A largely helical surface that mixes methionine, phenylalanine and glycine with polar side chains poses a problem of fit: a binder must cover the nonpolar groups without stranding the polar ones beside them. Here the surface belonged to a bacterial GYD domain-containing protein, and the binder was a nanobody. All structures and binding effects described were computed, not measured.

Target sequence: MATYVILAKFTDQGIKTVKNTPKRAAQVAEMATGFGCKVTNVYWTLGEYDVVVTLDAPDDQSLCALGMAIGAQGNVHTQTLRAFTKDEIGAIVAKLP

Starting nanobody: QVQLQESGGGLVQAGGSLRLSCAGSGRGFSIRKMAWFRQAPGKEREFVSSISGSGSSTVYRDSVKGRFTIARDNAANAVYLQMNSLKPEDTAVYYCAAVDVDEIRLYWGQGTQVTVSS

In silico complex, binder last:
């Protein structure tokens, strides 16, 4: 399992139906389990992005497929970050000379 | 509109094998991602395995890799889970699920009990 962060901006469709956003997020979290993914946190944010999601996925292909399924609904545009936990970053920096 | 029915559960000794079946009906079965989940008493339902609509891509939770095999037969509208080298920790109700990306949901079967005795 690997950690990812999704940064989302509402599309015009997404913001026009924004009253649905809490239900939509819950549905997406449930659907994500069918891809082997687990949504760990969802935050609606002020600033450049409208929603920030943290999740675990078994591999990049599963995460990408989930991201395409989410995007195809037309409510958000997403940018995905591969993230490293504290323990993972510790192991990575141990590789430095 | 998607109806799923699991079968093939039962009691088996540790090290044994079972083959679960999931019969599907409704539109678009052959194009849907299908998955198996399980739920032990007092625990949350957990992902076990998934298979793409074509059958070309599969995913497994780490604890079942090499022991479980997911397969599908789109002509029969069926998905299978071959479970080998069963352990007592595999004891759970097993659920078949269909992913509906248009409705952003899962459709669930009613479940089949698998009990692995020591």
């Amino acid at each position: 399992m690997a950690t990812y962060v999704i940064l989302a901006k509402f599309t015009d469709q997404g913001i026009k139906t924004v009253k649905n956003t809490p239900k939509r997020a819950a549905q997406v979290a449930e659907m994500a389990t069918g891809f082997g993914c687990k949504v760990t946190n969802v935050y609606w944010t002020l600033g450049e992005y409208d929603v920030v999601v943290t999740l675990d996925a078994p591999d990049d292909q599963s995460l990408c497929a989930l991201g395409m399924a989410i995007g195809a609904q037309g409510n958000v545009h997403t940018q995905t970050l591969r993230a490293f936990t504290k323990d993972e970053i510790g192991a990575i920096v141990a590789k430095l000379p | 509109q998607v109806q799923l029915q699991e079968s093939g559960g039962g009691l088996v000794q540790a090290g044994g094998s079972l083959r679960l079946s999931c019969a599907g009906s409704g539109r678009g079965f052959s194009i849907r991602k299908m998955a198996w989940f399980r739920q032990a008493p007092g625990k949350e339902r957990e992902f076990v395995s998934s298979i793409s609509g074509s059958g070309s891509s599969t995913v497994y939770r780490d604890s079942v890799k090499g022991r479980f095999t997911i397969a599908r037969d789109n002509a029969a509208n069926a998905v299978y889970l071959q479970m080998n080298s069963l352990k007592p920790e595999d004891t759970a109700v097993y659920y078949c699920a269909a992913v509906d990306v248009d409705e952003i949901r899962l459709y669930w079967g009613q479940g089949t009990q698998v009990t692995v005795s020591s």

Numbering is sequential along each chain and follows no antibody scheme. Residues are the binder's unless assigned to the target. Each candidate was made from, and compared with, the baseline, meaning the best design up to that point.

## Candidate 1

Val59Ala/Val101Ala shortened CDR2 Val59, which touched target Pro58, and CDR3 Val101, which met target Ala69 and hydrogen-bonded through its backbone to target Gln73. Binding was expected to decrease sharply. No reliable pose emerged, perhaps because alanine offered too little nonpolar surface.

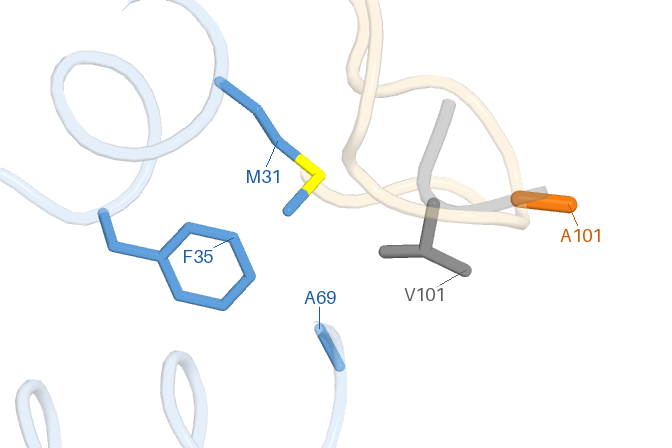
Val101Ala overlaid on the baseline pose, with the old side chain gray, the new one orange, and target Met31, Phe35 and Ala69 blue. Dashes in these pictures mark polar contacts in a single prediction; the discussion ignores those that don't recur across predictions.

## Candidate 2

Val59Gln/Leu106Ile altered the valine against target Pro58 and the CDR3 leucine against target Glu30 and Met31. The nanobody was predicted to be far less able to bind. Its placement was uncertain; added polarity or shifted branching could have been responsible.

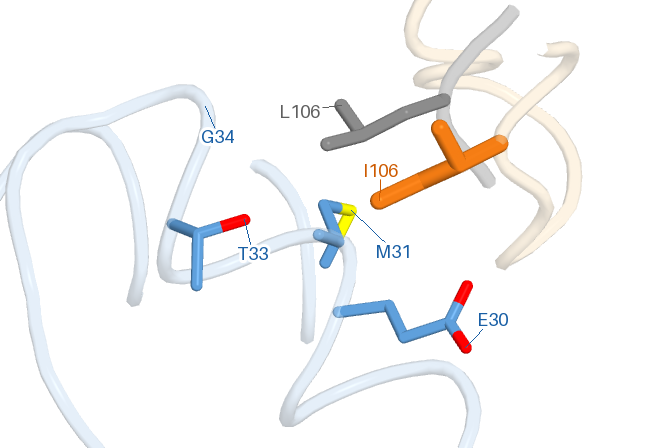
Leu106Ile with target Glu30, Met31, Thr33 and Gly34.

## Candidate 3

Ile104Val/Arg105Val changed CDR3, where Ile104 lay against target Gln27, Val28, Met31 and Gln73, and Arg105 grazed target Met31. The candidate was modelled as binding much less strongly. No dependable contacts were available to explain why.

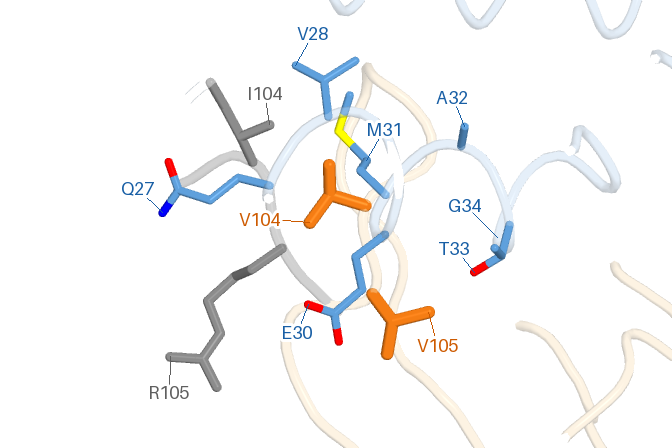
Ile104Val/Arg105Val overlaid on the baseline pose, near target Gln27, Val28 and Met31.

## Candidate 4

Val99Leu/Asp102Glu lengthened CDR3 Val99, which rested on target Met31, Gly34 and Phe35, and Asp102, which brushed target Gln73. The prediction was a far weaker hit. The pose was unresolved; leucine may have fitted poorly, although its effect was not isolated.

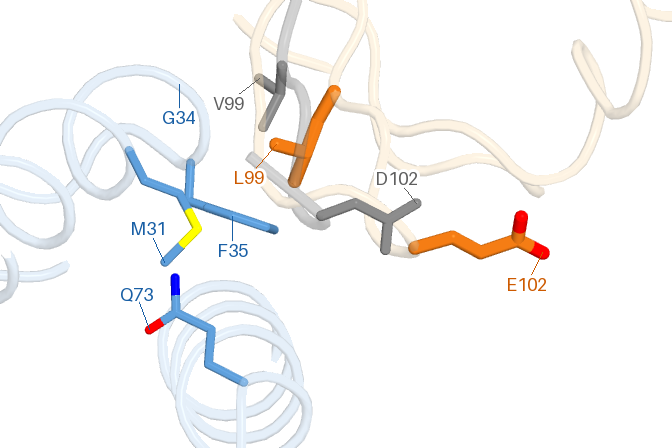
Val99Leu/Asp102Glu with target Met31, Gly34, Phe35 and Gln73.

## Candidate 5

Val99Ile/Ile104Val exchanged two β-branched residues that both touched target Met31. The computed interaction roughly matched that of the baseline, which was retained. Ile99 kept target Met31 and Gly34 but lost target Phe35, while Val104 kept all of isoleucine's partners. This tolerance suggested that Arg105Val had contributed to the loss in candidate 3.

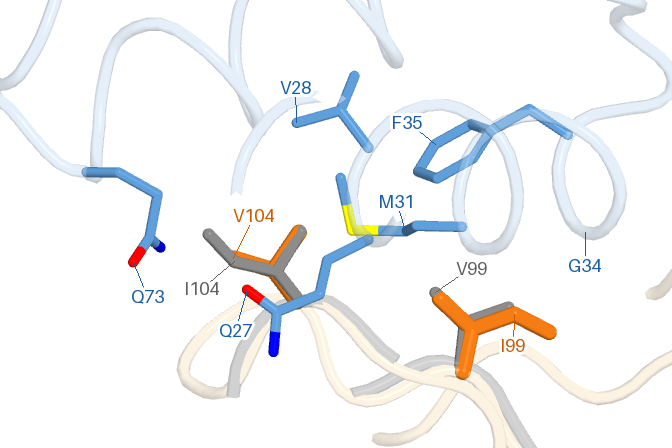
Val99Ile/Ile104Val with target Gln27, Val28, Met31, Gly34, Phe35 and Gln73.

## Candidate 6

Ile31Thr/Val101Thr replaced CDR1 Ile31, which had no stable target contact, and Val101, beside target Ala69 and Gln73. Predicted binding was judged better, and this candidate became the baseline. Thr101 kept valine's contacts, including the backbone hydrogen bond, and added target Met31 and Phe35, while Thr31 remained unengaged. Threonine, shaped like valine but more polar, may have suited this mixed surface, though neither mutation was tested alone.

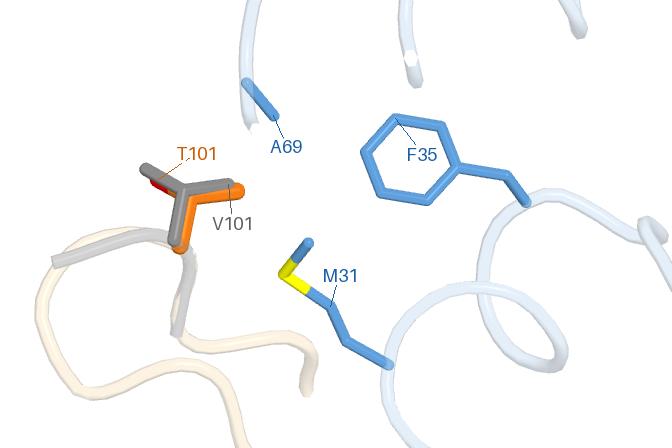
Val101Thr with target Met31, Phe35 and Ala69.

## Candidate 7

Ser50Gly/Val59Pro changed CDR2, where Ser50 grazed target Gly34 and Val59 met target Pro58. Binding was expected to fall steeply. The nanobody could not be placed reliably, possibly because glycine loosens a backbone and proline restricts it.

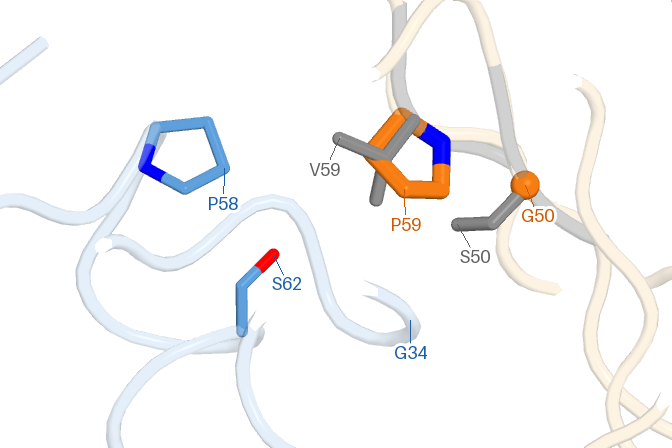
Ser50Gly/Val59Pro overlaid on the baseline pose, with target Gly34, Pro58 and Ser62.

## Candidate 8

Ser50Val/Leu106Val replaced the serine near target Gly34 and the leucine on target Glu30 and Met31. This was predicted to leave the nanobody much less able to bind. No clear pose resulted; valine may have crowded position 50 or lacked reach at 106.

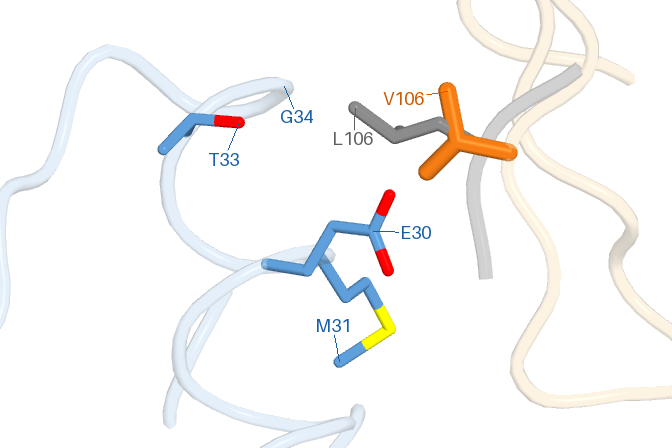
Leu106Val overlaid on the baseline pose, near target Glu30 and Met31.

## Candidate 9

Ser50His/Thr101Asn altered Ser50, bordering target Gly34, and Thr101, which contacted target Met31, Phe35, Ala69 and Gln73. In the model, the candidate bound far less strongly. Its geometry was uncertain, leaving histidine's bulk and the loss of threonine's methyl group as possible causes.

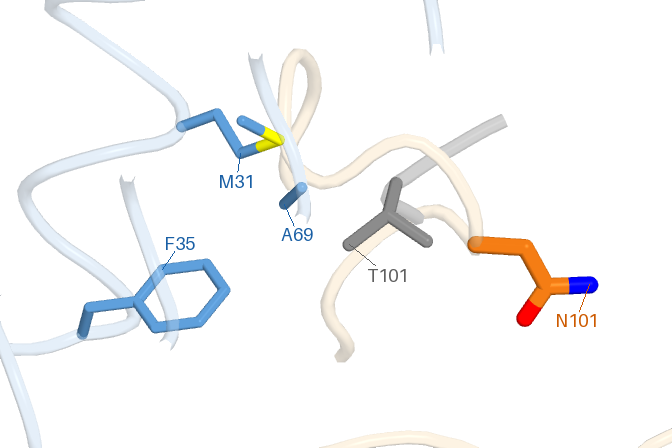
Thr101Asn overlaid on the baseline pose, with target Met31, Phe35 and Ala69.

## Candidate 10

Ala35Val/Asp100Phe enlarged CDR1 Ala35 and CDR3 Asp100, which lightly touched target Gly34 and Met31, respectively. A much weaker hit was predicted. Val35 pressed against target Gly34, but Phe100 found no lasting partner and Leu106 lost target Met31. The extra bulk may have displaced existing packing.

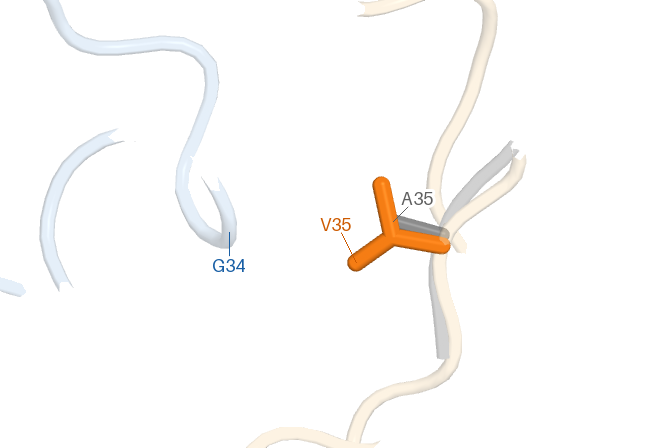
Ala35Val with target Gly34.

## Candidate 11

Val59Ser/Leu106Asn put polar groups where valine had met target Pro58 and leucine had met target Glu30 and Met31. The computed interaction was far weaker than the baseline's. No trustworthy pose remained, consistent with a need for nonpolar packing at one or both positions.

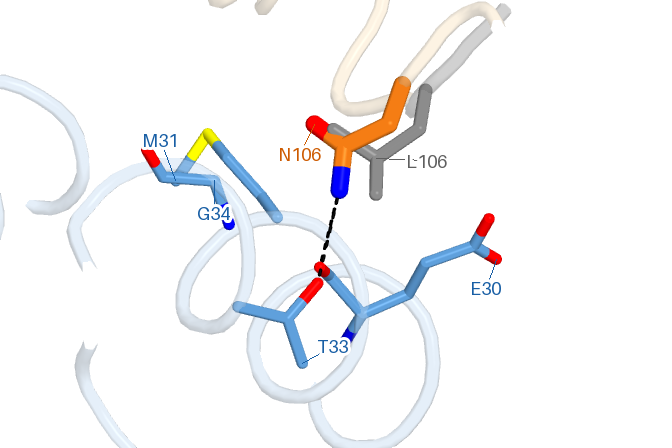
Leu106Asn with target Glu30, Met31, Thr33 and Gly34.

## Candidate 12

Asp102Tyr/Leu106Phe introduced aromatic rings at Asp102, which skimmed target Gln73, and Leu106, which covered target Glu30 and Met31. Modelled binding was judged much worse. The complex was poorly defined, and the rings may have been too bulky.

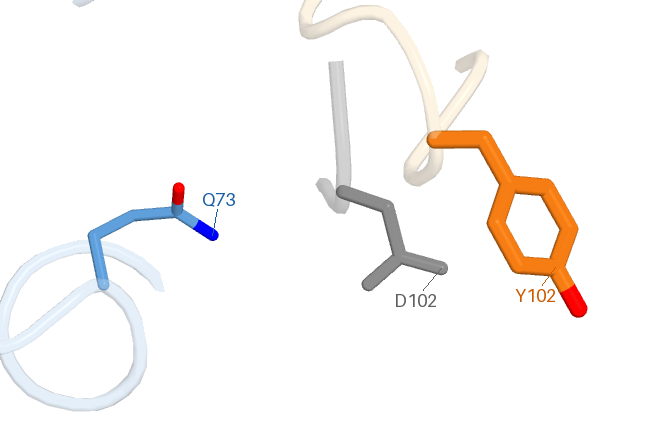
Asp102Tyr overlaid on the baseline pose, with target Gln73.

## Candidate 13

Ser50Asp/Leu106Phe changed the serine beside target Gly34 and the leucine against target Glu30 and Met31. Binding was expected to drop markedly. Without a reliable pose, a buried charge could not be distinguished from an oversized ring as the cause.

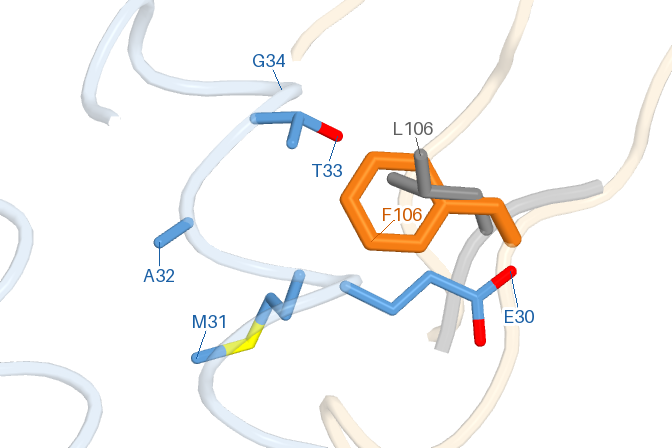
Leu106Phe overlaid on the baseline pose, with target Glu30 through Gly34.

## Candidate 14

Ser50Asp/Asp102Leu replaced residues in marginal contact with target Gly34 and Gln73, respectively. The nanobody was predicted to be far less capable of binding. Its position was again unresolved. Ser50Asp, shared with the previous candidate, was a plausible but unproven cause.

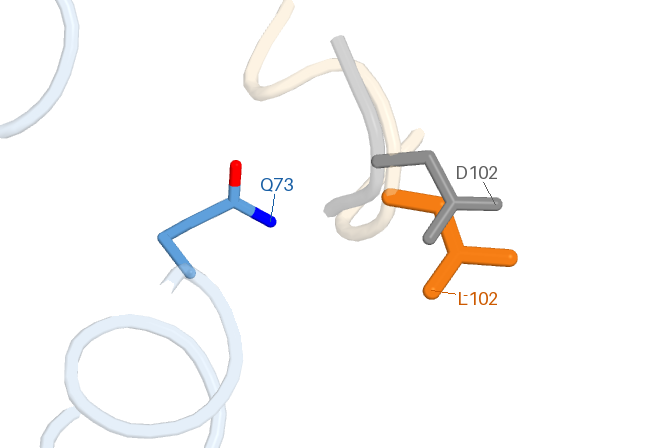
Asp102Leu overlaid on the baseline pose, with target Gln73.

## Candidate 15

Lys33Arg/Asp102Glu preserved the charges of CDR1 Lys33, which lay on target Phe35, and Asp102, at the edge of target Gln73. The candidate was computed to bind more strongly and became the baseline. Arg33 stayed on target Phe35, though Thr101 left it, and the Glu102 backbone hydrogen-bonded to target Gln73. Arginine's flat guanidinium group may have suited the aromatic ring, or the new bond may have helped. Because Glu102 was acceptable here, Val99Leu became the likelier liability in candidate 4.

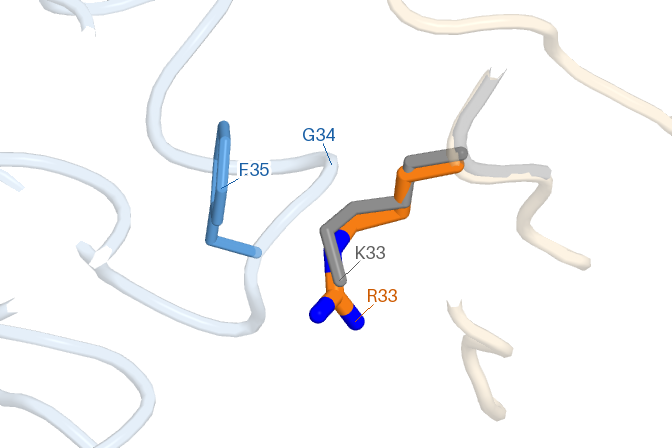
Lys33Arg with target Gly34 and Phe35.

## Candidate 16

Met34Ile/Ile104Pro changed CDR1 Met34, which lacked a persistent target contact, and Ile104, on target Gln27, Val28, Met31 and Gln73. A comparable hit was predicted, so the baseline stood. Ile34 stayed unengaged, Pro104 lost target Val28, Val99 lost target Met31 and Phe35, and Leu106 lost target Met31. New hydrogen bonds, between Ser50 and the target Gly34 backbone and between the Leu106 backbone and target Glu30, may have compensated.

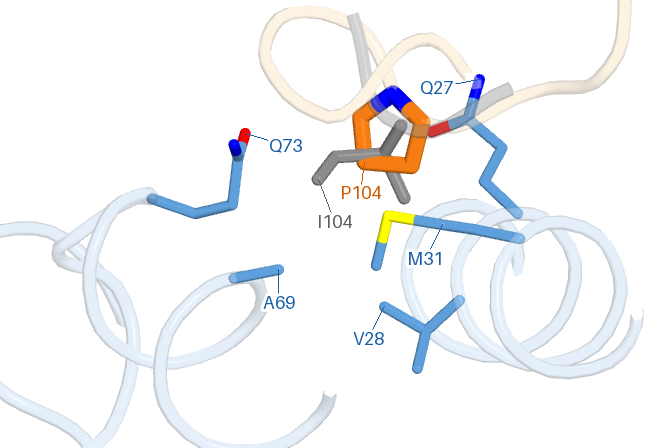
Ile104Pro with target Gln27, Val28, Met31, Ala69 and Gln73.

## Candidate 17

Arg33Tyr/Ser50Gln replaced the arginine on target Phe35 and the serine grazing target Gly34 and Phe35. The modelled interaction was weaker than the baseline's. Yet Tyr33 touched target Phe35 and Ala65, and Thr101 regained target Phe35. Gln50 also lay against target Phe35, hydrogen-bonding to its backbone and to target Ser62. These gains did not explain the decline.

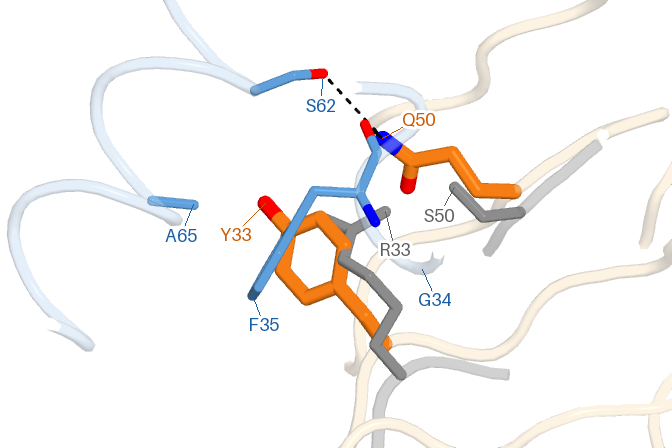
Arg33Tyr/Ser50Gln with target Gly34, Phe35, Ser62 and Ala65.

## Candidate 18

Arg33Tyr/Leu106Ile altered the arginine on target Phe35 and the leucine on target Glu30 and Met31. Predicted binding was judged far worse. Tyr33 again reached target Phe35 and Ala65, and Thr101 recovered target Phe35, but Ile106 kept only target Met31. Branching nearer the backbone may have cost the contact with target Glu30, although tyrosine could also have contributed to the decline.

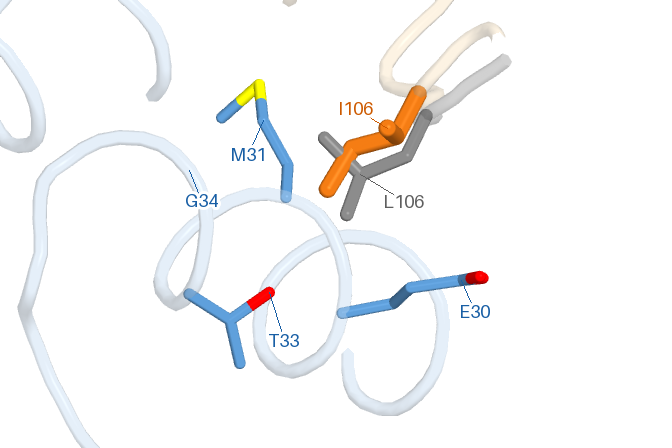
Leu106Ile with target Glu30, Met31, Thr33 and Gly34.

## Final design and target preferences

The best design was candidate 15, carrying Ile31Thr/Lys33Arg/Val101Thr/Asp102Glu. It was predicted to bind far better than the starting nanobody, with moderate confidence in its interface.

Final sequence: QVQLQESGGGLVQAGGSLRLSCAGSGRGFSTRRMAWFRQAPGKEREFVSSISGSGSSTVYRDSVKGRFTIARDNAANAVYLQMNSLKPEDTAVYYCAAVDTEEIRLYWGQGTQVTVSS

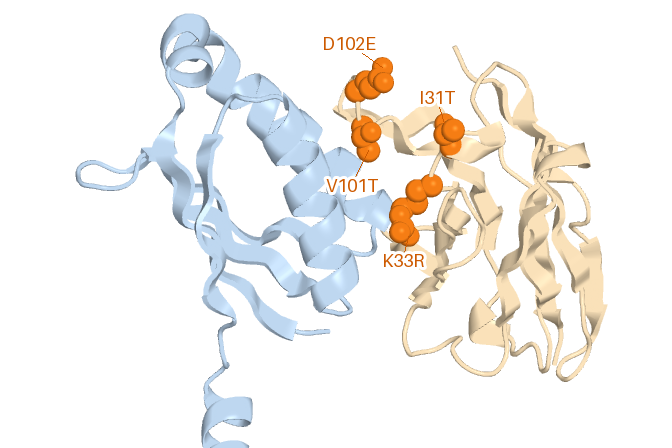
The final complex, with the target pale blue, the binder pale orange and side chains differing from the start as orange spheres.

The predictions favored aliphatic CDR3 side chains around target Met31: Val99, Ile104 and Leu106. Isoleucine at 99 and valine or proline at 104 were tolerated in particular pairings. They also favored compact Thr101 against target Ala69, backbone hydrogen bonds from Thr101 and Glu102 to target Gln73, and Arg33 on target Phe35. Nonpolar Val59 and framework Phe37 and Phe47 completed the interface at target Pro58, Thr33 and Gly36, respectively.

Every candidate that replaced Ser50, Val59 or Leu106, or introduced an aromatic ring, had weaker predicted binding, although paired mutations left individual blame uncertain. Overall, the predictions favored avoiding those changes and making substitutions that preserve shape or charge, since additional contacts alone did not ensure improvement.